# Editing a nanobody against a Bacillus ASCH domain-containing protein

Target, the ASCH domain-containing protein: MNETVHDLKIMPQYLWAVKTGIKGFEIRKNDREFQVGDILRLREYKDGQYTGRLVLGRITFITSFEQKDNYVVLNFKRLRLDEAV

Starting nanobody, numbered sequentially: QVQLVESGGGVVQPGRSLRLSCAASGFTIGYSSTGWYRQAPGKQRELVASIFPGTDGKYYADSVKGRFTISRDNSKNTMYLQMNSLKPEDTAVYYCAKLGLTSTTDDDNVWGQGTQVTVSS

The two are predicted to dock like this:
Amino acid sequence: MNETVHDLKIMPQYLWAVKTGIKGFEIRKNDREFQVGDILRLREYKDGQYTGRLVLGRITFITSFEQKDNYVVLNFKRLRLDEAV
Amino acid sequence: QVQLVESGGGVVQPGRSLRLSCAASGFTIGYSSTGWYRQAPGKQRELVASIFPGTDGKYYADSVKGRFTISRDNSKNTMYLQMNSLKPEDTAVYYCAKLGLTSTTDDDNVWGQGTQVTVSS
């Protein structure tokens, strides 16, 4: 299994929504070869800087249905840090 | 057509309160992620608070936690920002926004026109 890790910026309010379970997806320009099983490393970005906070998620479903050209919806399950160890 | 109109800004003394309103049209506010931003002179626009669909999802910037409360009234399609214990550093133009779905940028937000809040002694 190819387990590619994609580093993606995320604004603080959306990182909070992912961490709390309110948001389980990302809509992104498909400027990568996202595949089911790949890891999203969502790194908090504020005022031109990374804050050091992040969340990991494993992609479980991908669709471009009804999206703008070159955009995809990435459904993912959040990985807990204790599971990554 | 998605539109947002802010109201309730003004000039107040430090320690006082203001309540901002954001009337939304062209979308249902209760099914959308929306929020308040502010921009002080010479500074970048910064997020103040966000409210997500449903009743439990509220995010606050650290600089306003405990002093500001975001809320909405779905029957009036209106979002609010209650600003208590106002400080001079809260002086800014306040904008309400319909948040975009791309988590990396606020460039796909839909913005209101802004309302001035001035906190001065």

The site spans a helix carrying target P12, Q13, Y14, W16 and A17, and strands carrying K9, I10, E26 and I27. The binder's CDR2 lies against the helix, while its CDR3 reaches from target Y14 to the strands. All structures and outcomes are predictions from modeled interfaces, not measurements.

## Y59→F + G100→R

This pair is predicted to bind less well than the start, the first running best. Binder Y59 rests against target P12, Q13 and W16, and the G100 backbone hydrogen-bonds to target Y14. The mutant cannot be placed reliably, leaving both the lost hydroxyl and the replaced glycine as possible causes.

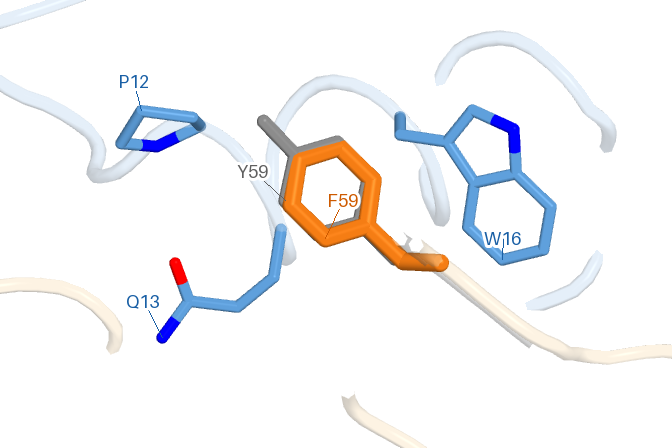
Y59→F beside target P12, Q13 and W16, with the old side chain gray, the new one orange and the target blue. Dashes in these pictures mark polar contacts in a single prediction; some don't hold up in repeat predictions, and the text doesn't count them.

## S103→W + T104→E

The modeled complex is less tight than the running best. Binder S103 nestles against target I10 and Y14, pairs backbones with M11 and hydrogen-bonds to K23 and E26, while binder T104 meets target K9. The new geometry is uncertain, but tryptophan plausibly overfills the serine's polar niche.

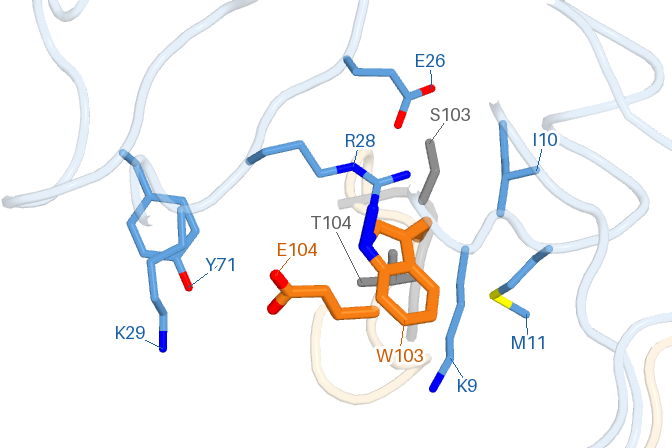
S103→W + T104→E near target K9, I10, M11 and E26.

## K58→I + S103→Y

These edits are expected to give a looser binder than the running best. Binder K58 only grazes target W16, so suspicion falls on replacing the well-connected S103 with a large ring. No dependable pose is available to confirm this.

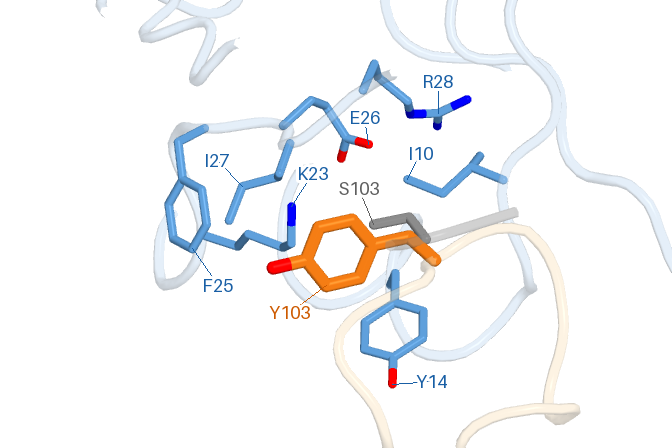
S103→Y among target I10, Y14, K23 and E26.

## G57→Y

Predicted affinity is lower than that of the running best. Binder G57, in CDR2, skims target W16 and I22. A rigid ring may fit poorly there, although the mutant's placement is too uncertain to tell.

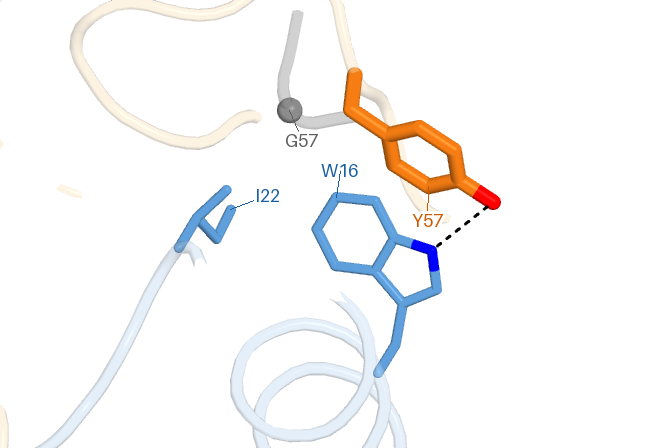
G57→Y beside target W16 and I22.

## S103→I + T105→L

Computed affinity trails the running best by a wide margin, and no reliable pose emerges. Binder T105 only brushes target M11. The likelier cost is at 103, where isoleucine adds branched bulk and cannot hydrogen-bond to target K23 or E26.

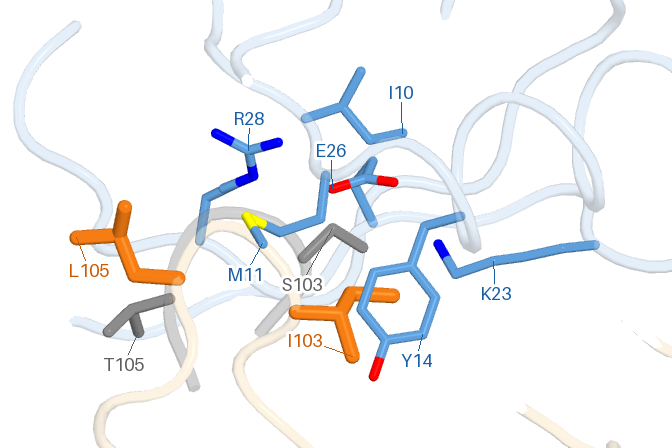
S103→I + T105→L near target M11, Y14, K23 and E26.

## T102→F + S103→W

With this pair, the binder is predicted to fall far below the running best. Binder T102 lightly touches target Y14, I27 and Y71. Where phenylalanine would sit is unresolved, and losing the neighboring serine could mask its effect.

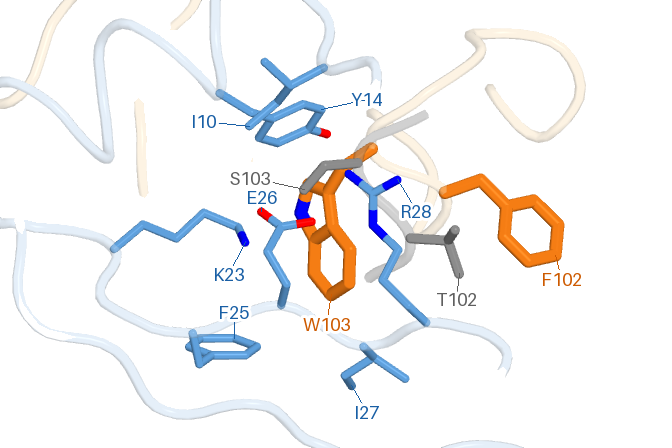
T102→F + S103→W near target Y14, F25, E26 and I27.

## S50→Y

This edit makes the binder inferior to the running best in predicted binding. Binder S50, in CDR2, makes glancing contact with target Q13. Tyrosine may lack room there, but the mutant yields no trustworthy arrangement to check.

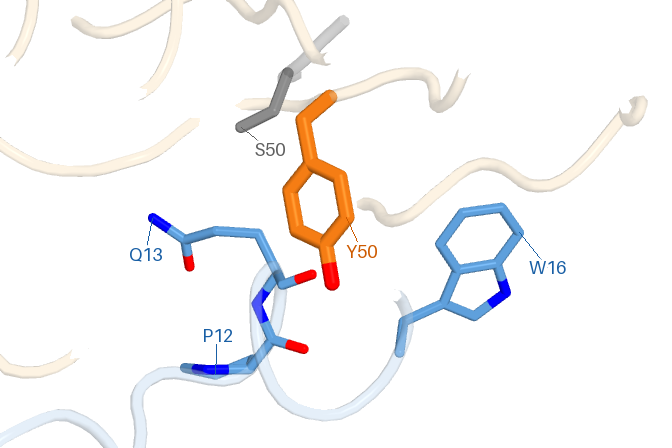
S50→Y beside target P12, Q13 and W16.

## Y59→M + L99→V

The complex is modeled as far less tight than the running best, with no settled geometry. Methionine removes the binder's ring from target P12, Q13 and W16, and valine shortens the CDR3 side chain against target Y14. Together they may loosen both loops' hold on the helix.

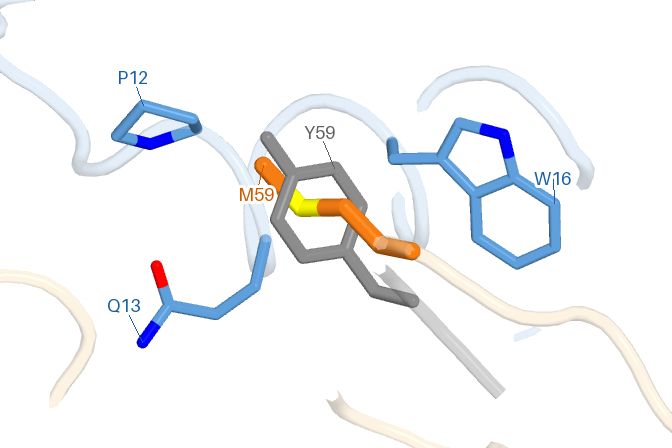
Y59→M facing target P12, Q13 and W16.

## L101→P + D106→E

Binding is expected to be about the same as for the running best. Proline keeps the binder's nonpolar contact with target I27, and the longer glutamate lies more fully against target M11. The added contact brings no net benefit, and neither edit is kept.

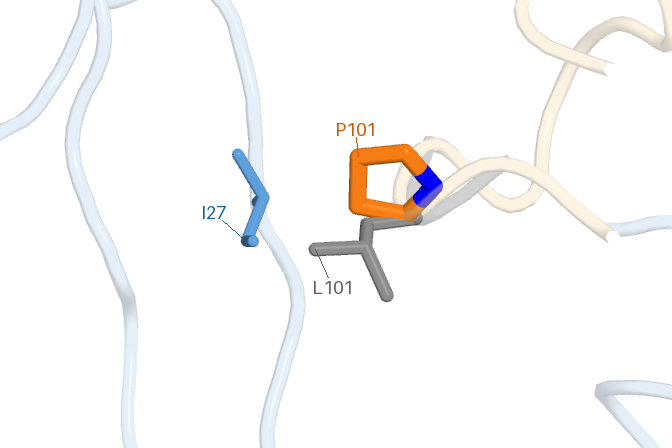
L101→P next to target I27.

## Y59→H

Predicted affinity is essentially unchanged, so the start remains the running best. Histidine covers target P12, Q13 and W16 as tyrosine does, suggesting that a flat ring matters more here than the hydroxyl. Binder S103 also gains a hydrogen bond to target R28.

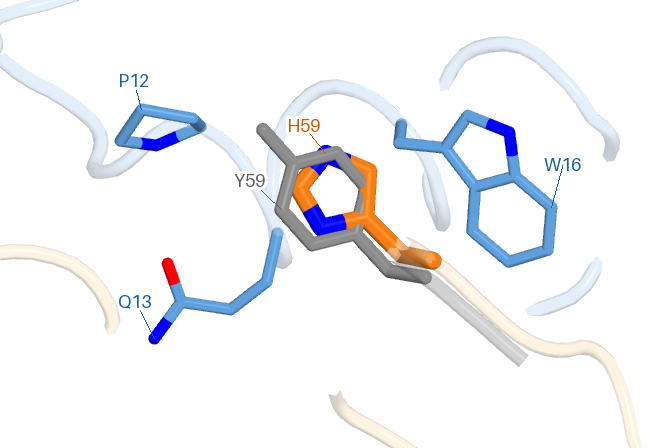
Y59→H against target P12, Q13 and W16.

## K58→A + T104→Y

Computed affinity exceeds that of the running best, and both edits carry forward. Where binder T104 meets only target K9, Y104 reaches R28 too, and an aromatic face suits these long, positively charged side chains. Binder A58, like the lysine, hardly touches target W16. Elsewhere, binder T55 settles against target I22, and S103 hydrogen-bonds to target R28. The edits' separate contributions are unknown.

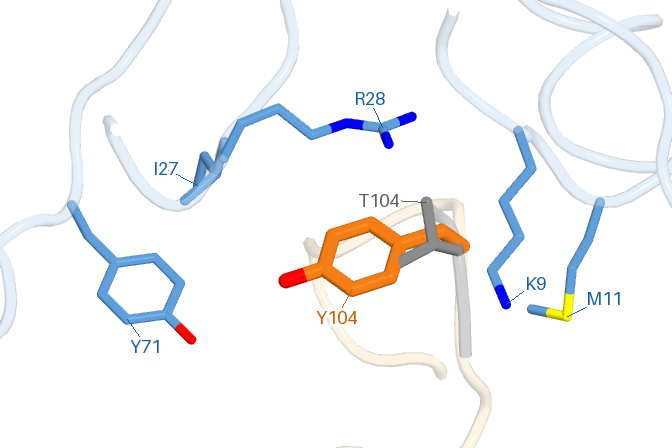
T104→Y near target K9, M11 and R28.

## S103→K + Y104→V

This mutant is predicted to underperform the new running best severely, and its pose is unreliable. Lysine puts a long, positive chain where binder S103 bonds to target E26 and R28, while valine removes the ring against target K9 and R28. Two adjacent anchors are probably disrupted at once.

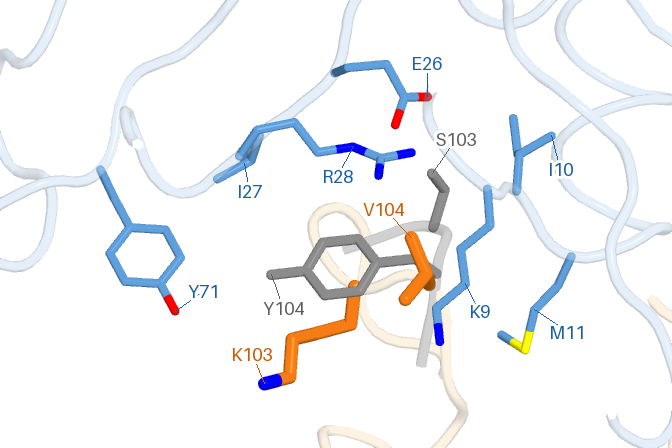
S103→K + Y104→V laid onto the earlier design's pose, near target K9, E26 and R28.

## T102→G + T105→D

In predicted binding, this pair is inferior to the running best. Binder positions 102 and 105 still just brush target Y14 and M11, respectively. Binder Y37 loses its hydrogen bond to target Q13, and binder F52 trades target I22 for Y14. These shifts leave the cause unclear, though glycine may make CDR3 too flexible.

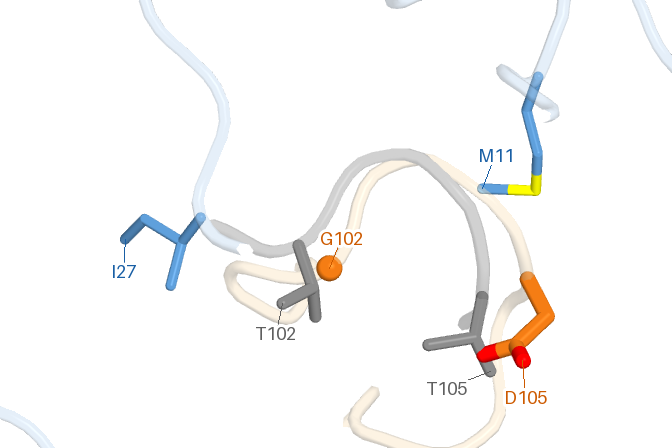
T102→G + T105→D near target M11 and I27.

## Y59→T + L101→Y

The modeled complex holds less tightly than the running best. Binder T59 retains target W16 but loses P12 and Q13. Binder Y101 merely skims target K23 and I27, whereas leucine sits firmly against I27. Thinner packing at either position could explain the drop.

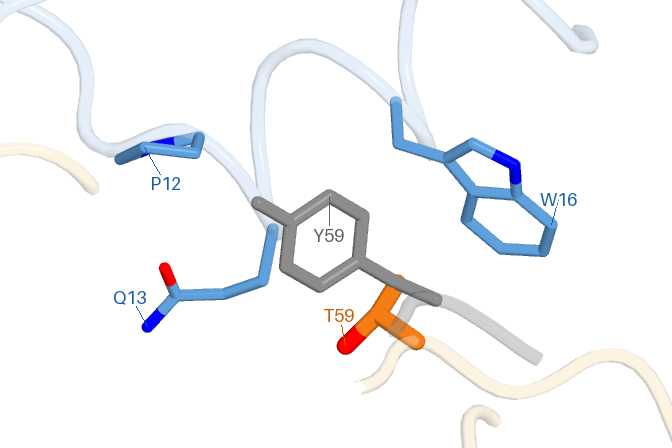
Y59→T beside target P12, Q13 and W16.

## Y31→S + T102→G

These edits are expected to loosen binding relative to the running best. Binder position 31, in CDR1, has no steady target contact before or after, and 102 still grazes target Y14. Binder L101, however, loses target I27, consistent with a neighboring glycine unsettling the loop.

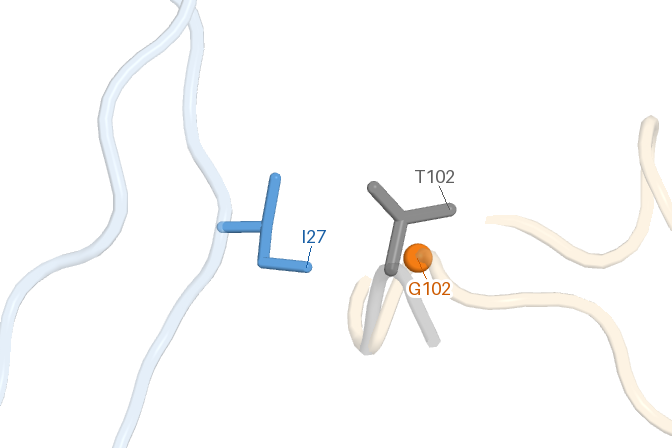
T102→G near target I27.

## S33→I

Predicted affinity is higher, and this mutant becomes the running best. Binder S33, in CDR1, has no lasting target contact, whereas isoleucine lies against target Y14. This lone edit probably helps by covering the ring with nonpolar surface. Binder L99 and L101 also pick up target Q13 and F25, respectively. The hydrogen bond from binder Y37 to target Q13 disappears, so it seems dispensable.

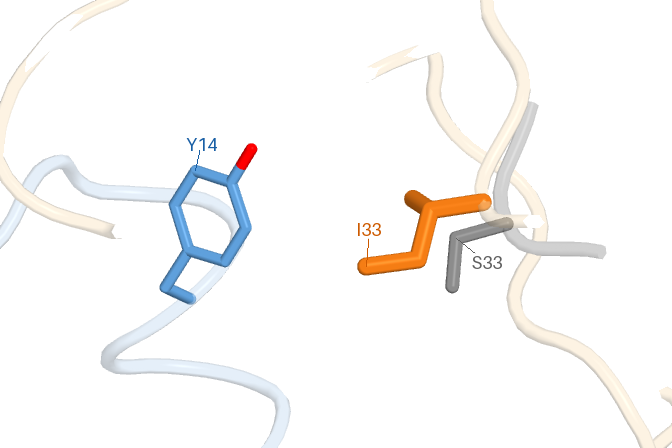
S33→I beside target Y14.

## G57→R + T102→L

Computed affinity surpasses the running best, and both edits are kept. Binder G57 only skims target W16, but R57 stretches along W16, T20 and I22 and hydrogen-bonds to the T20 backbone. Its flexible chain may follow a surface that tyrosine's ring cannot. Binder L102 replaces threonine's faint contacts with close hydrophobic packing against target I27 and Y71. Either edit, or both, may supply the gain.

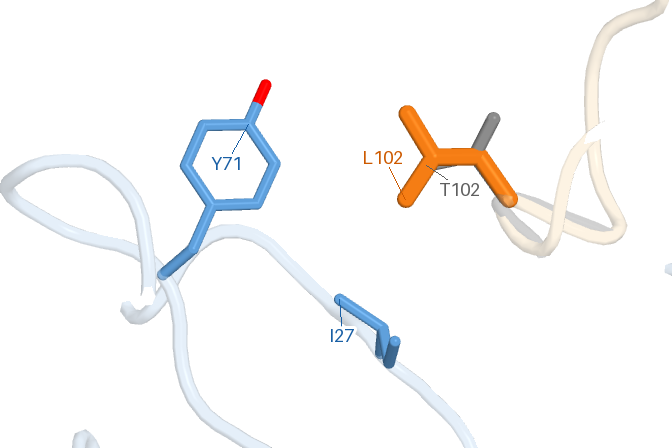
T102→L beside target I27 and Y71.

## The final design

The best design overall carries S33→I + G57→R + K58→A + T102→L + T104→Y. It is predicted to bind far better than the start, and its interface is modeled with confidence.

Final sequence: QVQLVESGGGVVQPGRSLRLSCAASGFTIGYSITGWYRQAPGKQRELVASIFPGTDRAYYADSVKGRFTISRDNSKNTMYLQMNSLKPEDTAVYYCAKLGLLSYTDDDNVWGQGTQVTVSS

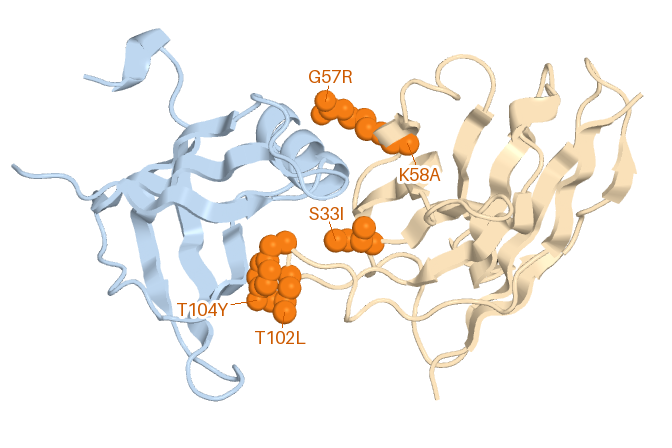
The final complex, with the target pale blue, the binder pale orange and side chains that differ from the start as orange spheres.

## What this target wants

In CDR3, the predictions favor a small, polar serine at 103, bonded to target M11, E26 and R28. Larger side chains flank it: leucines at 101 and 102 over the patch formed by target I27 and Y71, and tyrosine at 104 against target K9 and R28. The binder's G100 backbone holds target Y14.

Along the target helix, they favor nonpolar isoleucine at binder position 33 and a ring, tyrosine or histidine, at 59. Binder F52, never varied, spans much of this helix. Arginine at 57 extends the interface to target T20, though its benefit appears only together with L102.

The predictions argue against bulky replacements at binder 103, glycine at 102 and non-aromatic residues at 59, all judged from paired edits. They also disfavor tyrosine at 50 or 57, each of which lowers predicted binding on its own.